Designing a minibinder against a YybH family protein

The target is a YybH family protein from Endozoicomonas.

Target sequence: MMLINEIFPAVESASRAWRMAFNSGDLIGFSAFYEKNAVLHISPFGSYSGVDEIKAFWQSLIDQDLKVLEYFGIQMTRVAGDQIILRGSWTMNKASGLIHKELWALQDNGYVLMREAELEAVV

Starting binder: MKIDLENFDDVYALLDYAQEYMRNPEISPEEKEEFKKKFKKHFRENFPDEKGVYIEYDSEDGPGYFEFDDDDEDEQ

Folding the sequences together gives this model.
Amino acid sequence: MMLINEIFPAVESASRAWRMAFNSGDLIGFSAFYEKNAVLHISPFGSYSGVDEIKAFWQSLIDQDLKVLEYFGIQMTRVAGDQIILRGSWTMNKASGLIHKELWALQDNGYVLMREAELEAVV
Amino acid sequence: MKIDLENFDDVYALLDYAQEYMRNPEISPEEKEEFKKKFKKHFRENFPDEKGVYIEYDSEDGPGYFEFDDDDEDEQ
Repeated sequence: MMLINEIFPAVESASRAWRMAFNSGDLIGFSAFYEKNAVLHISPFGSYSGVDEIKAFWQSLIDQDLKVLEYFGIQMTRVAGDQIILRGSWTMNKASGLIHKELWALQDNGYVLMREAELEAVV
Repeated sequence: MKIDLENFDDVYALLDYAQEYMRNPEISPEEKEEFKKKFKKHFRENFPDEKGVYIEYDSEDGPGYFEFDDDDEDEQ
């Protein structure tokens, strides 16, 4: 069982693994990062509910040659004891923006899963 | 640089301020250690519903961060 004071490293690692999967261009295992009913809000593109829609959105960016996703200036707060809100900035080869929220929730099995993300592309 | 933690009603604005303070190369390591102590005290007093914080920043020696998690909330 994960100690509560280790949840920040777990979320940082999971968020990093998510970015590595995107950057590899292979989203076969992408479902493993998400709660079943996860939601992505990303301006100006819209909202995507459930892992299939979220995966299709990210695949569409890969198909448009968007890559080299990096985060910087990460901040996290622990809320409700079992949830982490991650905020920061992101860059890709052709875009950049803000992470208003990556909400990661601790599961009964000890893993953290993304429940919600609110991102913004800054043109 | 004078540490001014008052007048932050928004936890995210406070985190942004702390992040910029720690990134500033003109602030000595000793001043940064004092800031972290004051920040932790201020955060616990003013944002008790937030159970912990992690802030990543750059430094002259590479990436840095500071964090705390308030395990003391389960103690009297």

Every structure and binding effect described here was predicted by computation rather than measured.

1. After glutamine went in place of the binder's Glu56 and asparagine in place of Asp69, the binder was predicted to hold the target more tightly than the starting design. Gln56 kept its backbone pairing with target Ile74 but lost a hydrogen bond to Gly73. Asn69 traded a salt bridge with target Arg78 for a hydrogen bond, leaned against Phe8 and bonded to the Ile4 backbone. Binder Asp70 and Asp72 also engaged Arg78. Either change could have been responsible, and both were carried into the current lead.

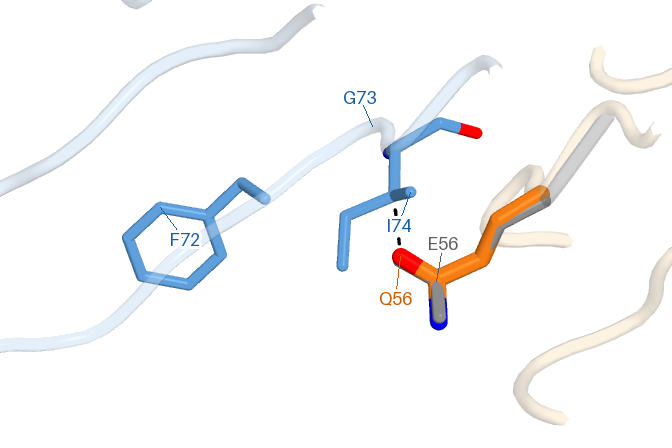
Glutamine in place of Glu56 beside target Phe72, Gly73 and Ile74, with the old side chain gray, the new one orange and target residues blue. In every panel, a dashed line is a polar contact in that particular model; the discussion ignores those that don't recur across predictions.

2. For the variant with phenylalanine in place of Glu50, predicted affinity rose relative to the current lead. The glutamate in this binder loop had only grazed target Thr77, Arg78 and Val79, whereas the ring settled against Thr77 and Val79. Covering their nonpolar groups probably outweighed the loss of Asn69's bond to target Ile4 and Asp72's salt bridge. Phe50 was kept.

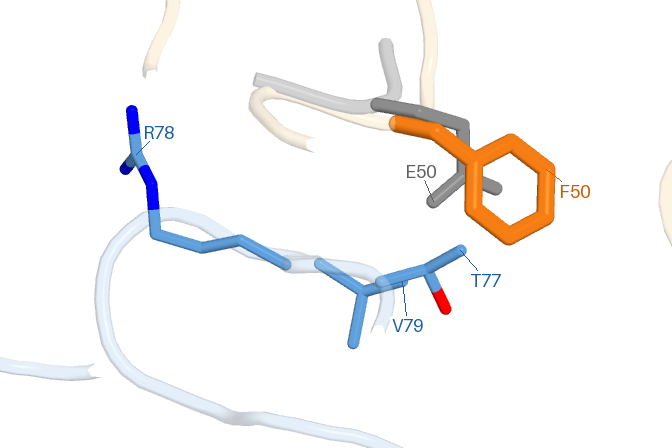
Phenylalanine in place of Glu50, with target Thr77, Arg78 and Val79.

3. The binder with proline in place of Lys51 was expected to bind less avidly than the current lead. Lys51, in the binder's first strand, had hydrogen bonded to target Arg78 through its backbone. Proline still rested against Arg78, but the bonds were gone. Its lack of an amide hydrogen and its constrained backbone probably suited this pairing poorly, and Lys51 stayed.

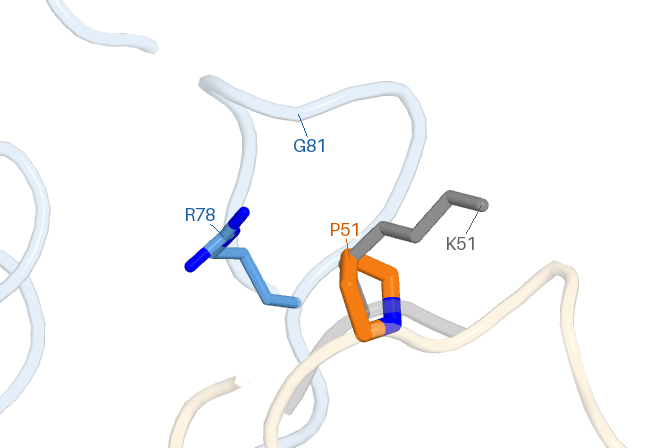
Proline in place of Lys51, with target Arg78 and Gly81.

4. With leucine in place of Tyr12 and glutamine in place of Glu67, the modelled grip was about as tight as the current lead's. Leucine lay against target Arg87 as tyrosine had, suggesting that this helix position did not need a ring. Gln67 made fuller contact with target Phe8, without a net benefit. Neither change was adopted.

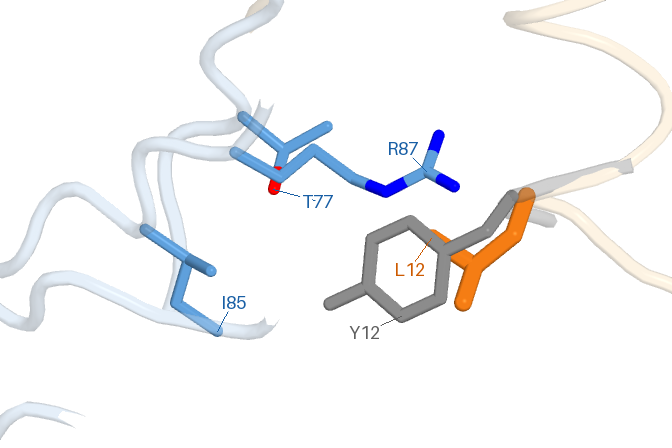
Leucine in place of Tyr12, with target Thr77, Ile85 and Arg87.

5. For the variant with threonine in place of Val53 and serine in place of Asn69, computed affinity fell below the current lead's. Thr53 added a hydrogen bond to the backbone of target Met76. The shorter Ser69, however, gave up Phe8 and Arg78 and only brushed Ile4, while a bond from the binder's Lys51 backbone to Arg78 disappeared. Those losses seemed the likelier cause, though neither change was tested alone. Both were dropped.

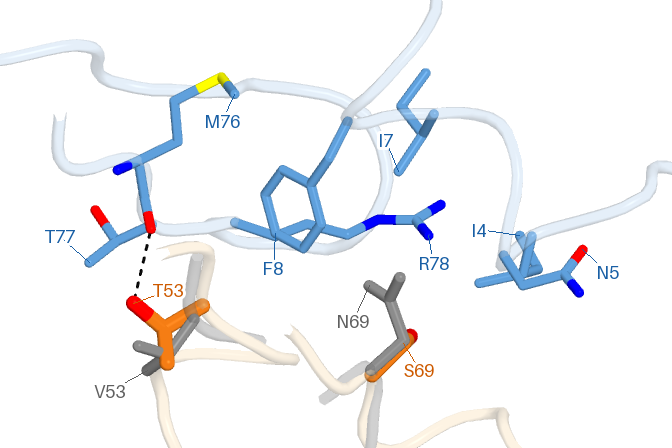
Serine in place of Asn69 and threonine in place of Val53, with target residues including Ile4, Phe8, Met76 and Arg78.

6. The binder with proline in place of Glu60 and valine in place of Asp70 was predicted to bind about as avidly as the current lead. Position 60 made no lasting target contact either way, and Val70 lost the backbone bond to target Arg78. Binder Glu67 replaced Asn69 against target Phe8, and a Gln56 bond to target Gly73, which came and went between models, was absent. These shifts apparently mattered little overall, and the lead was unchanged.

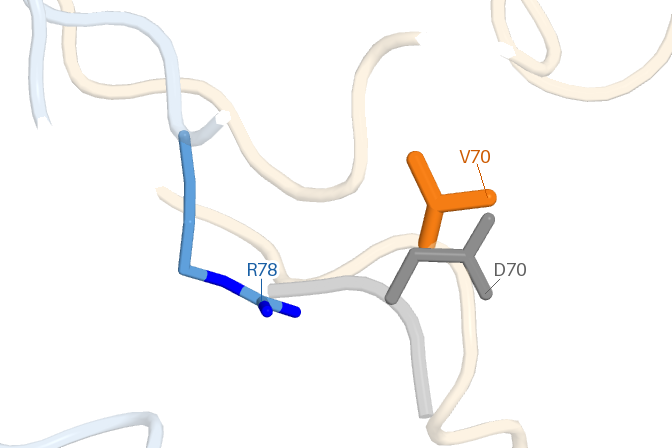
Valine in place of Asp70, with target Arg78.

7. After tyrosine went in place of Phe50 and alanine in place of Gly52, the binder was predicted to hold on more loosely than the current lead. Tyr50 covered target Thr77 and Val79 as before. Ala52 kept the backbone pairing with Arg78 and added contact with Phe8, but binder Asn69 came off Phe8 and Leu15 came off target Gln75. The new methyl group may have crowded the interface. The pair was discarded.

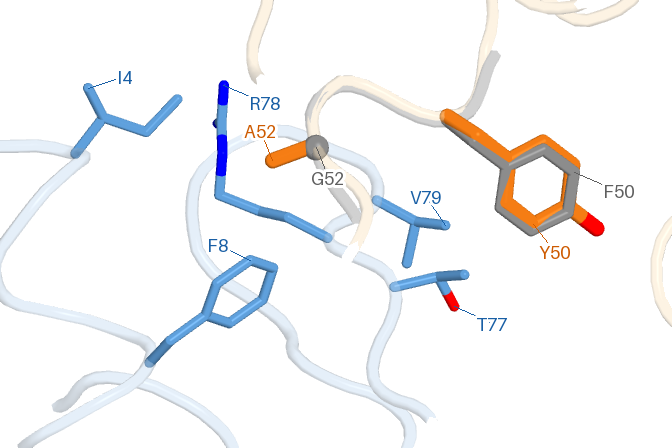
Alanine in place of Gly52 and tyrosine in place of Phe50, with target Ile4, Phe8, Thr77, Arg78 and Val79.

8. For the variant with glutamine in place of Asp16 and tryptophan in place of Gly52, predicted affinity fell far below the current lead's. No reliable bound arrangement emerged, so the new contacts could not be read. Asp16 had hydrogen bonded to target Gln75 and formed a salt bridge with Arg87, which neutral glutamine cannot do. Tryptophan also put great bulk where glycine had paired with target Arg78. Either could have done the damage, and neither was kept.

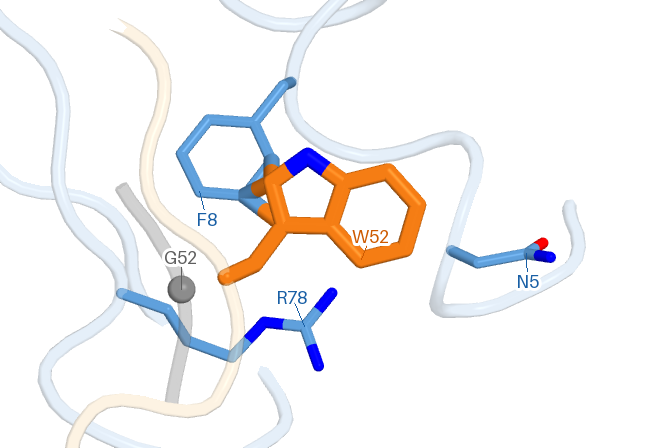
Tryptophan in place of Gly52, with target Asn5, Phe8 and Arg78.

9. The binder with asparagine in place of Gln19 was expected to bind far less avidly than the current lead. From the binder's first helix, Gln19 had nestled against target Gly73 and Gln75, hydrogen bonding to both. Asparagine offers the same amide on a chain one carbon shorter, and it scarcely reached them. Binder Asp16 also lost its salt bridge to Arg87, and Gln56 lost hydrogen bonds to the Gly73 and Ile74 backbone. Glutamine's reach appeared to support this whole polar network, so it stayed.

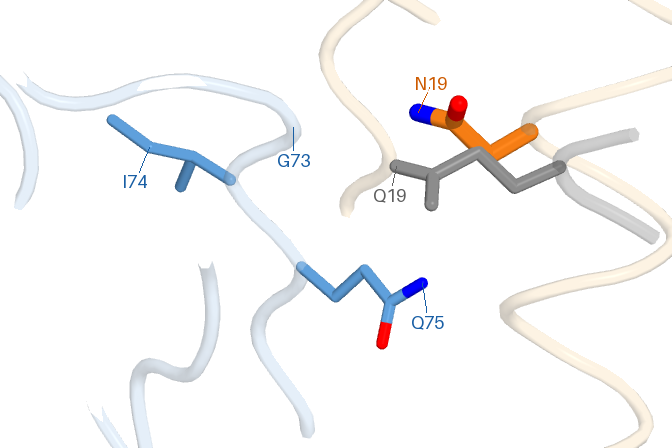
Asparagine in place of Gln19, with target Gly73, Ile74 and Gln75.

10. With phenylalanine in place of Ile55 and tyrosine in place of Phe68, the computed hold on the target was much like the current lead's. Ile55 had skimmed target Ile74, while Phe55 leaned on Gln75, and position 68 remained at the fringe of Phe8. Binder Glu67 gained contact with Phe8, and Gln56 lost its Gly73 bond. The extra bulk brought no evident advantage and was not retained.

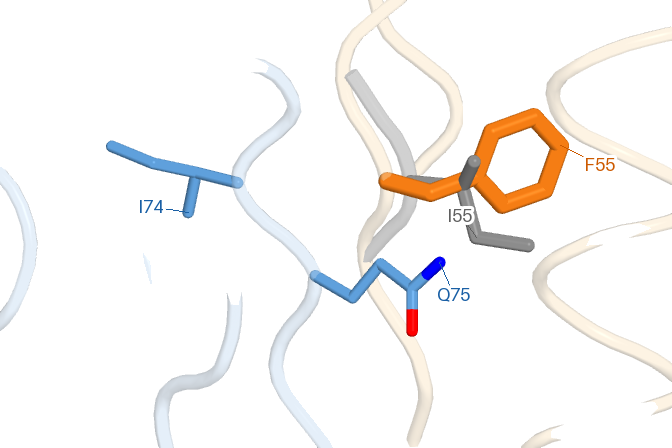
Phenylalanine in place of Ile55, with target Ile74 and Gln75.

11. For the variant with tyrosine in place of Phe50, methionine in place of Glu67 and leucine in place of Asp70, predicted affinity rose above the current lead's. Where Glu67 had hardly met target Phe8, Met67 lay across both Phe8 and Pro9, a nonpolar helix surface well suited to its flexible, greasy chain. Tyr50 preserved the contacts with target Thr77 and Val79, and Leu70 gave up the backbone bond to Arg78. Methionine was the most plausible contributor, but it was not isolated. All three changes went forward.

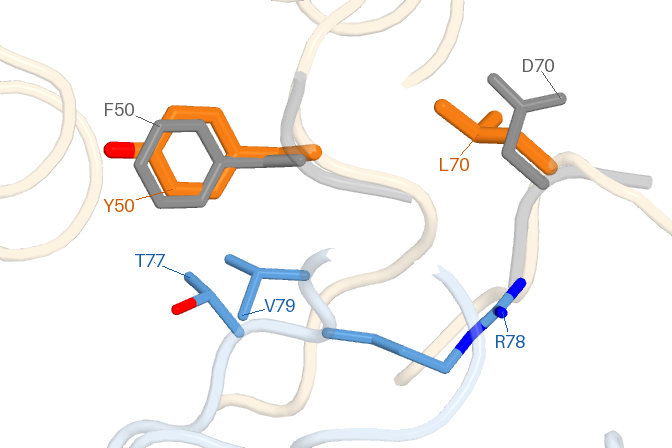
Tyrosine in place of Phe50 and leucine in place of Asp70, with target Thr77, Arg78 and Val79.

12. The binder with tyrosine in place of its own Phe8, phenylalanine in place of Tyr50 and proline in place of Lys51 was expected to bind less avidly than the current lead. Binder position 8 had no stable target contact with either ring, and position 50 still covered target Thr77 and Val79. Proline again removed the backbone bonds to Arg78, making it the likely cause given its showing alone in variant 3. The lead stood.

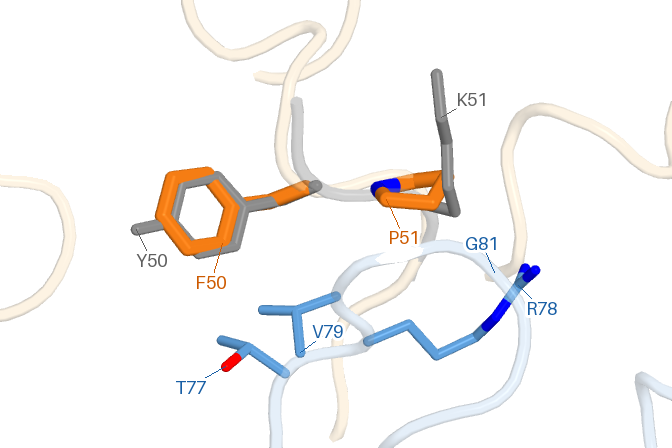
Phenylalanine in place of Tyr50 and proline in place of Lys51, with target Thr77, Arg78, Val79 and Gly81.

13. After glutamine went in place of Tyr12 and proline in place of the binder's Glu73, the binder was predicted to hold on more tightly than the current lead. Gln12 rested against target Arg87 much as tyrosine had. Pro73 made only slight contact with target Ile4, where glutamate had made no steady contact, but binder Asn69, Asp71 and Asp72 now gathered against that isoleucine. Proline may have stiffened the tail in a useful shape, although the glutamine's share was unknown. This became the current lead.

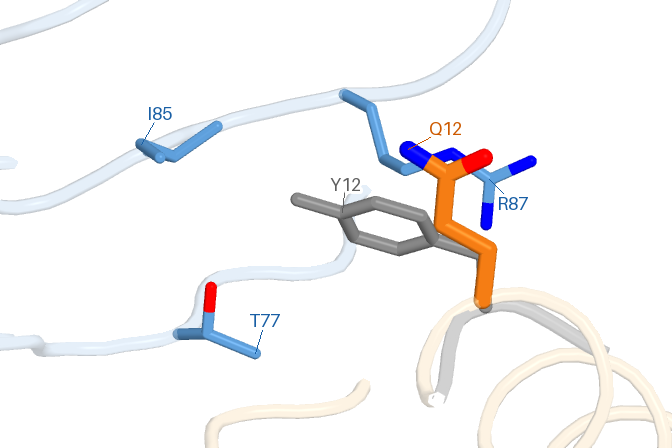
Glutamine in place of Tyr12, with target Thr77, Ile85 and Arg87.

14. For the variant with isoleucine in place of Val53, modelled affinity stayed about level with the current lead's. Valine had made only glancing contact with target Phe8 and Met76, and isoleucine merely added a similar touch on Thr77, while binder Gln56 lost its Gly73 bond. The extra carbon seemed to find nothing useful to fill, and Val53 remained.

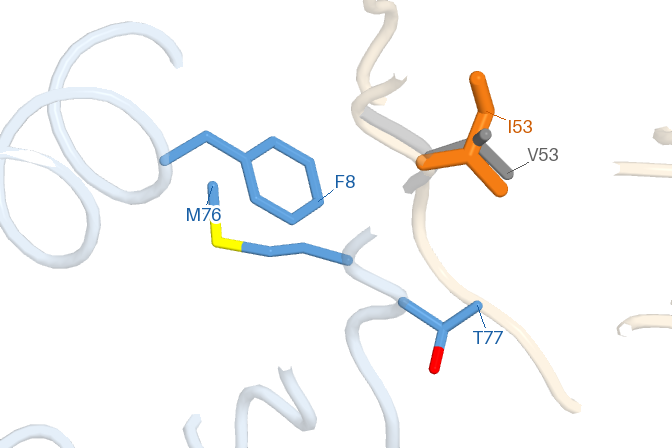
Isoleucine in place of Val53, with target Phe8, Met76 and Thr77.

15. The binder with phenylalanine in place of Tyr50 was predicted to bind about as avidly as the current lead. Both rings sat against target Thr77 and Val79, so the hydroxyl appeared dispensable. That pointed to the accompanying changes as the source of the shifts in variants 7 and 11. Tyr50 was left in place.

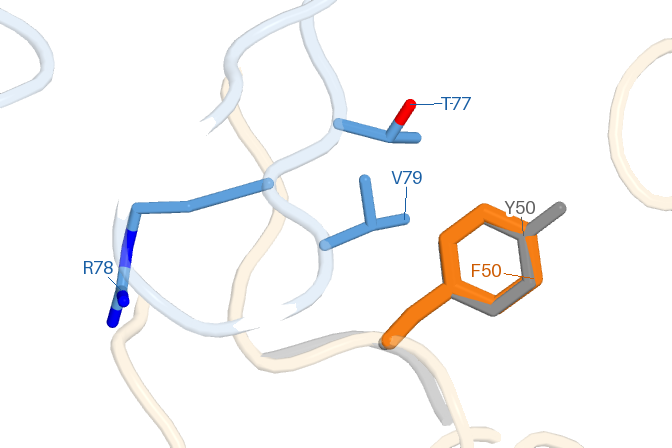
Phenylalanine in place of Tyr50, with target Thr77, Arg78 and Val79.

16. With tyrosine in place of Leu15, leucine in place of Gln19 and glutamine in place of Lys51, the predicted hold was far looser than the current lead's. Tyr15 added a hydrogen bond to target Thr77, and binder Gln12 added one to Gln75. Gln51 kept its Arg78 bonds while reaching target Val79 and the Ala80 and Gly81 backbone. Leu19, however, could not hydrogen bond to Gly73 or Gln75, and both Asp16's salt bridge and Gln56's Gly73 bond vanished. The resemblance to variant 9 suggested that losing Gln19 outweighed the new contacts. None of these changes was kept.

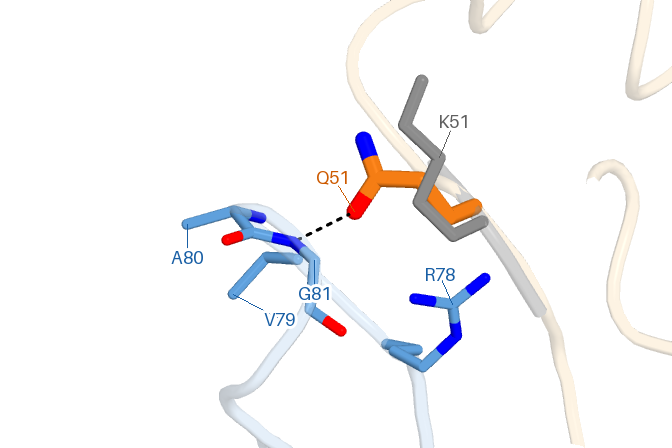
Glutamine in place of Lys51, with target Arg78, Val79, Ala80 and Gly81.

17. For the variant with isoleucine in place of Asp49 and glutamine in place of Tyr50, computed affinity fell far below the current lead's. Position 49 stayed at the margin of target Arg78, Val79 and Ala80. Gln50 only skimmed Thr77, Arg78 and Val79, like the original glutamate, and a regained bond from binder Asn69 to target Ile4 did not compensate. Losing the ring was the likeliest explanation, though Ile49 could have contributed. Both changes were rejected.

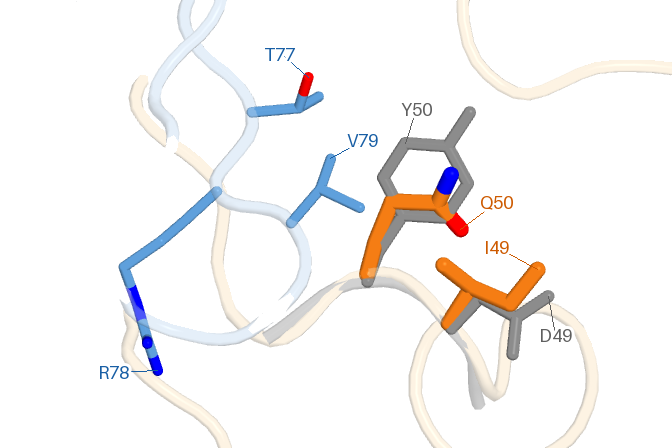
Glutamine in place of Tyr50 and isoleucine in place of Asp49, with target Thr77, Arg78 and Val79.

The best design overall was variant 13, which had a confidently modelled interface and was predicted to bind far more tightly than the starting design. Its new residues were Gln12, Tyr50, Gln56, Met67, Asn69, Leu70 and Pro73.

Final binder: MKIDLENFDDVQALLDYAQEYMRNPEISPEEKEEFKKKFKKHFRENFPDYKGVYIQYDSEDGPGYFMFNLDDPDEQ

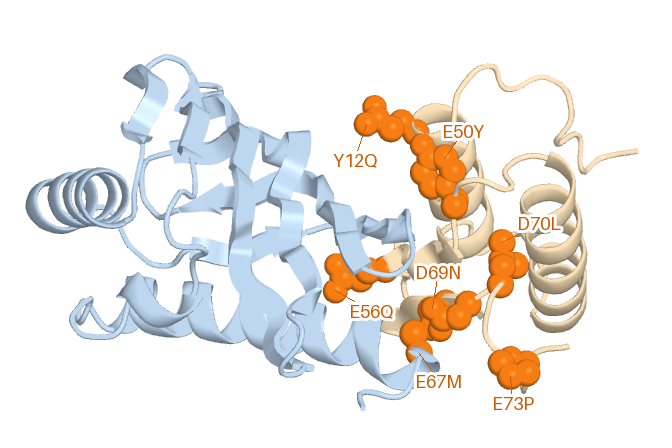
The whole final complex, with the target pale blue, the binder pale orange and side chains that differ from the start as orange spheres.

For this target, the predictions favored a binder strand paired backbone to backbone with target Ile74, Met76 and Arg78, here through Gln56, Tyr54, Gly52 and Lys51. Beside it, they favored glutamine at binder position 19 to reach target Gly73 and Gln75, with Leu15 against Gln75 and an acidic Asp16 facing Arg87. Position 12 tolerated several kinds of side chain.

They also favored covering the target's nonpolar patches. Either phenylalanine or tyrosine at binder position 50 served for target Thr77 and Val79. With less certainty, since they arrived alongside other changes, Met67 suited target Phe8 and Pro9, Asn69 linked Phe8 and Arg78, and a tail containing Pro73 lay against Ile4.

The predictions argued against proline at binder position 51, a shorter or nonpolar residue at 19, and a nonaromatic polar residue at 50. Variants that enlarged Gly52 or shortened Asn69 also fared worse, though always with another change present. Extra bulk at 53 or 55 brought no predicted gain.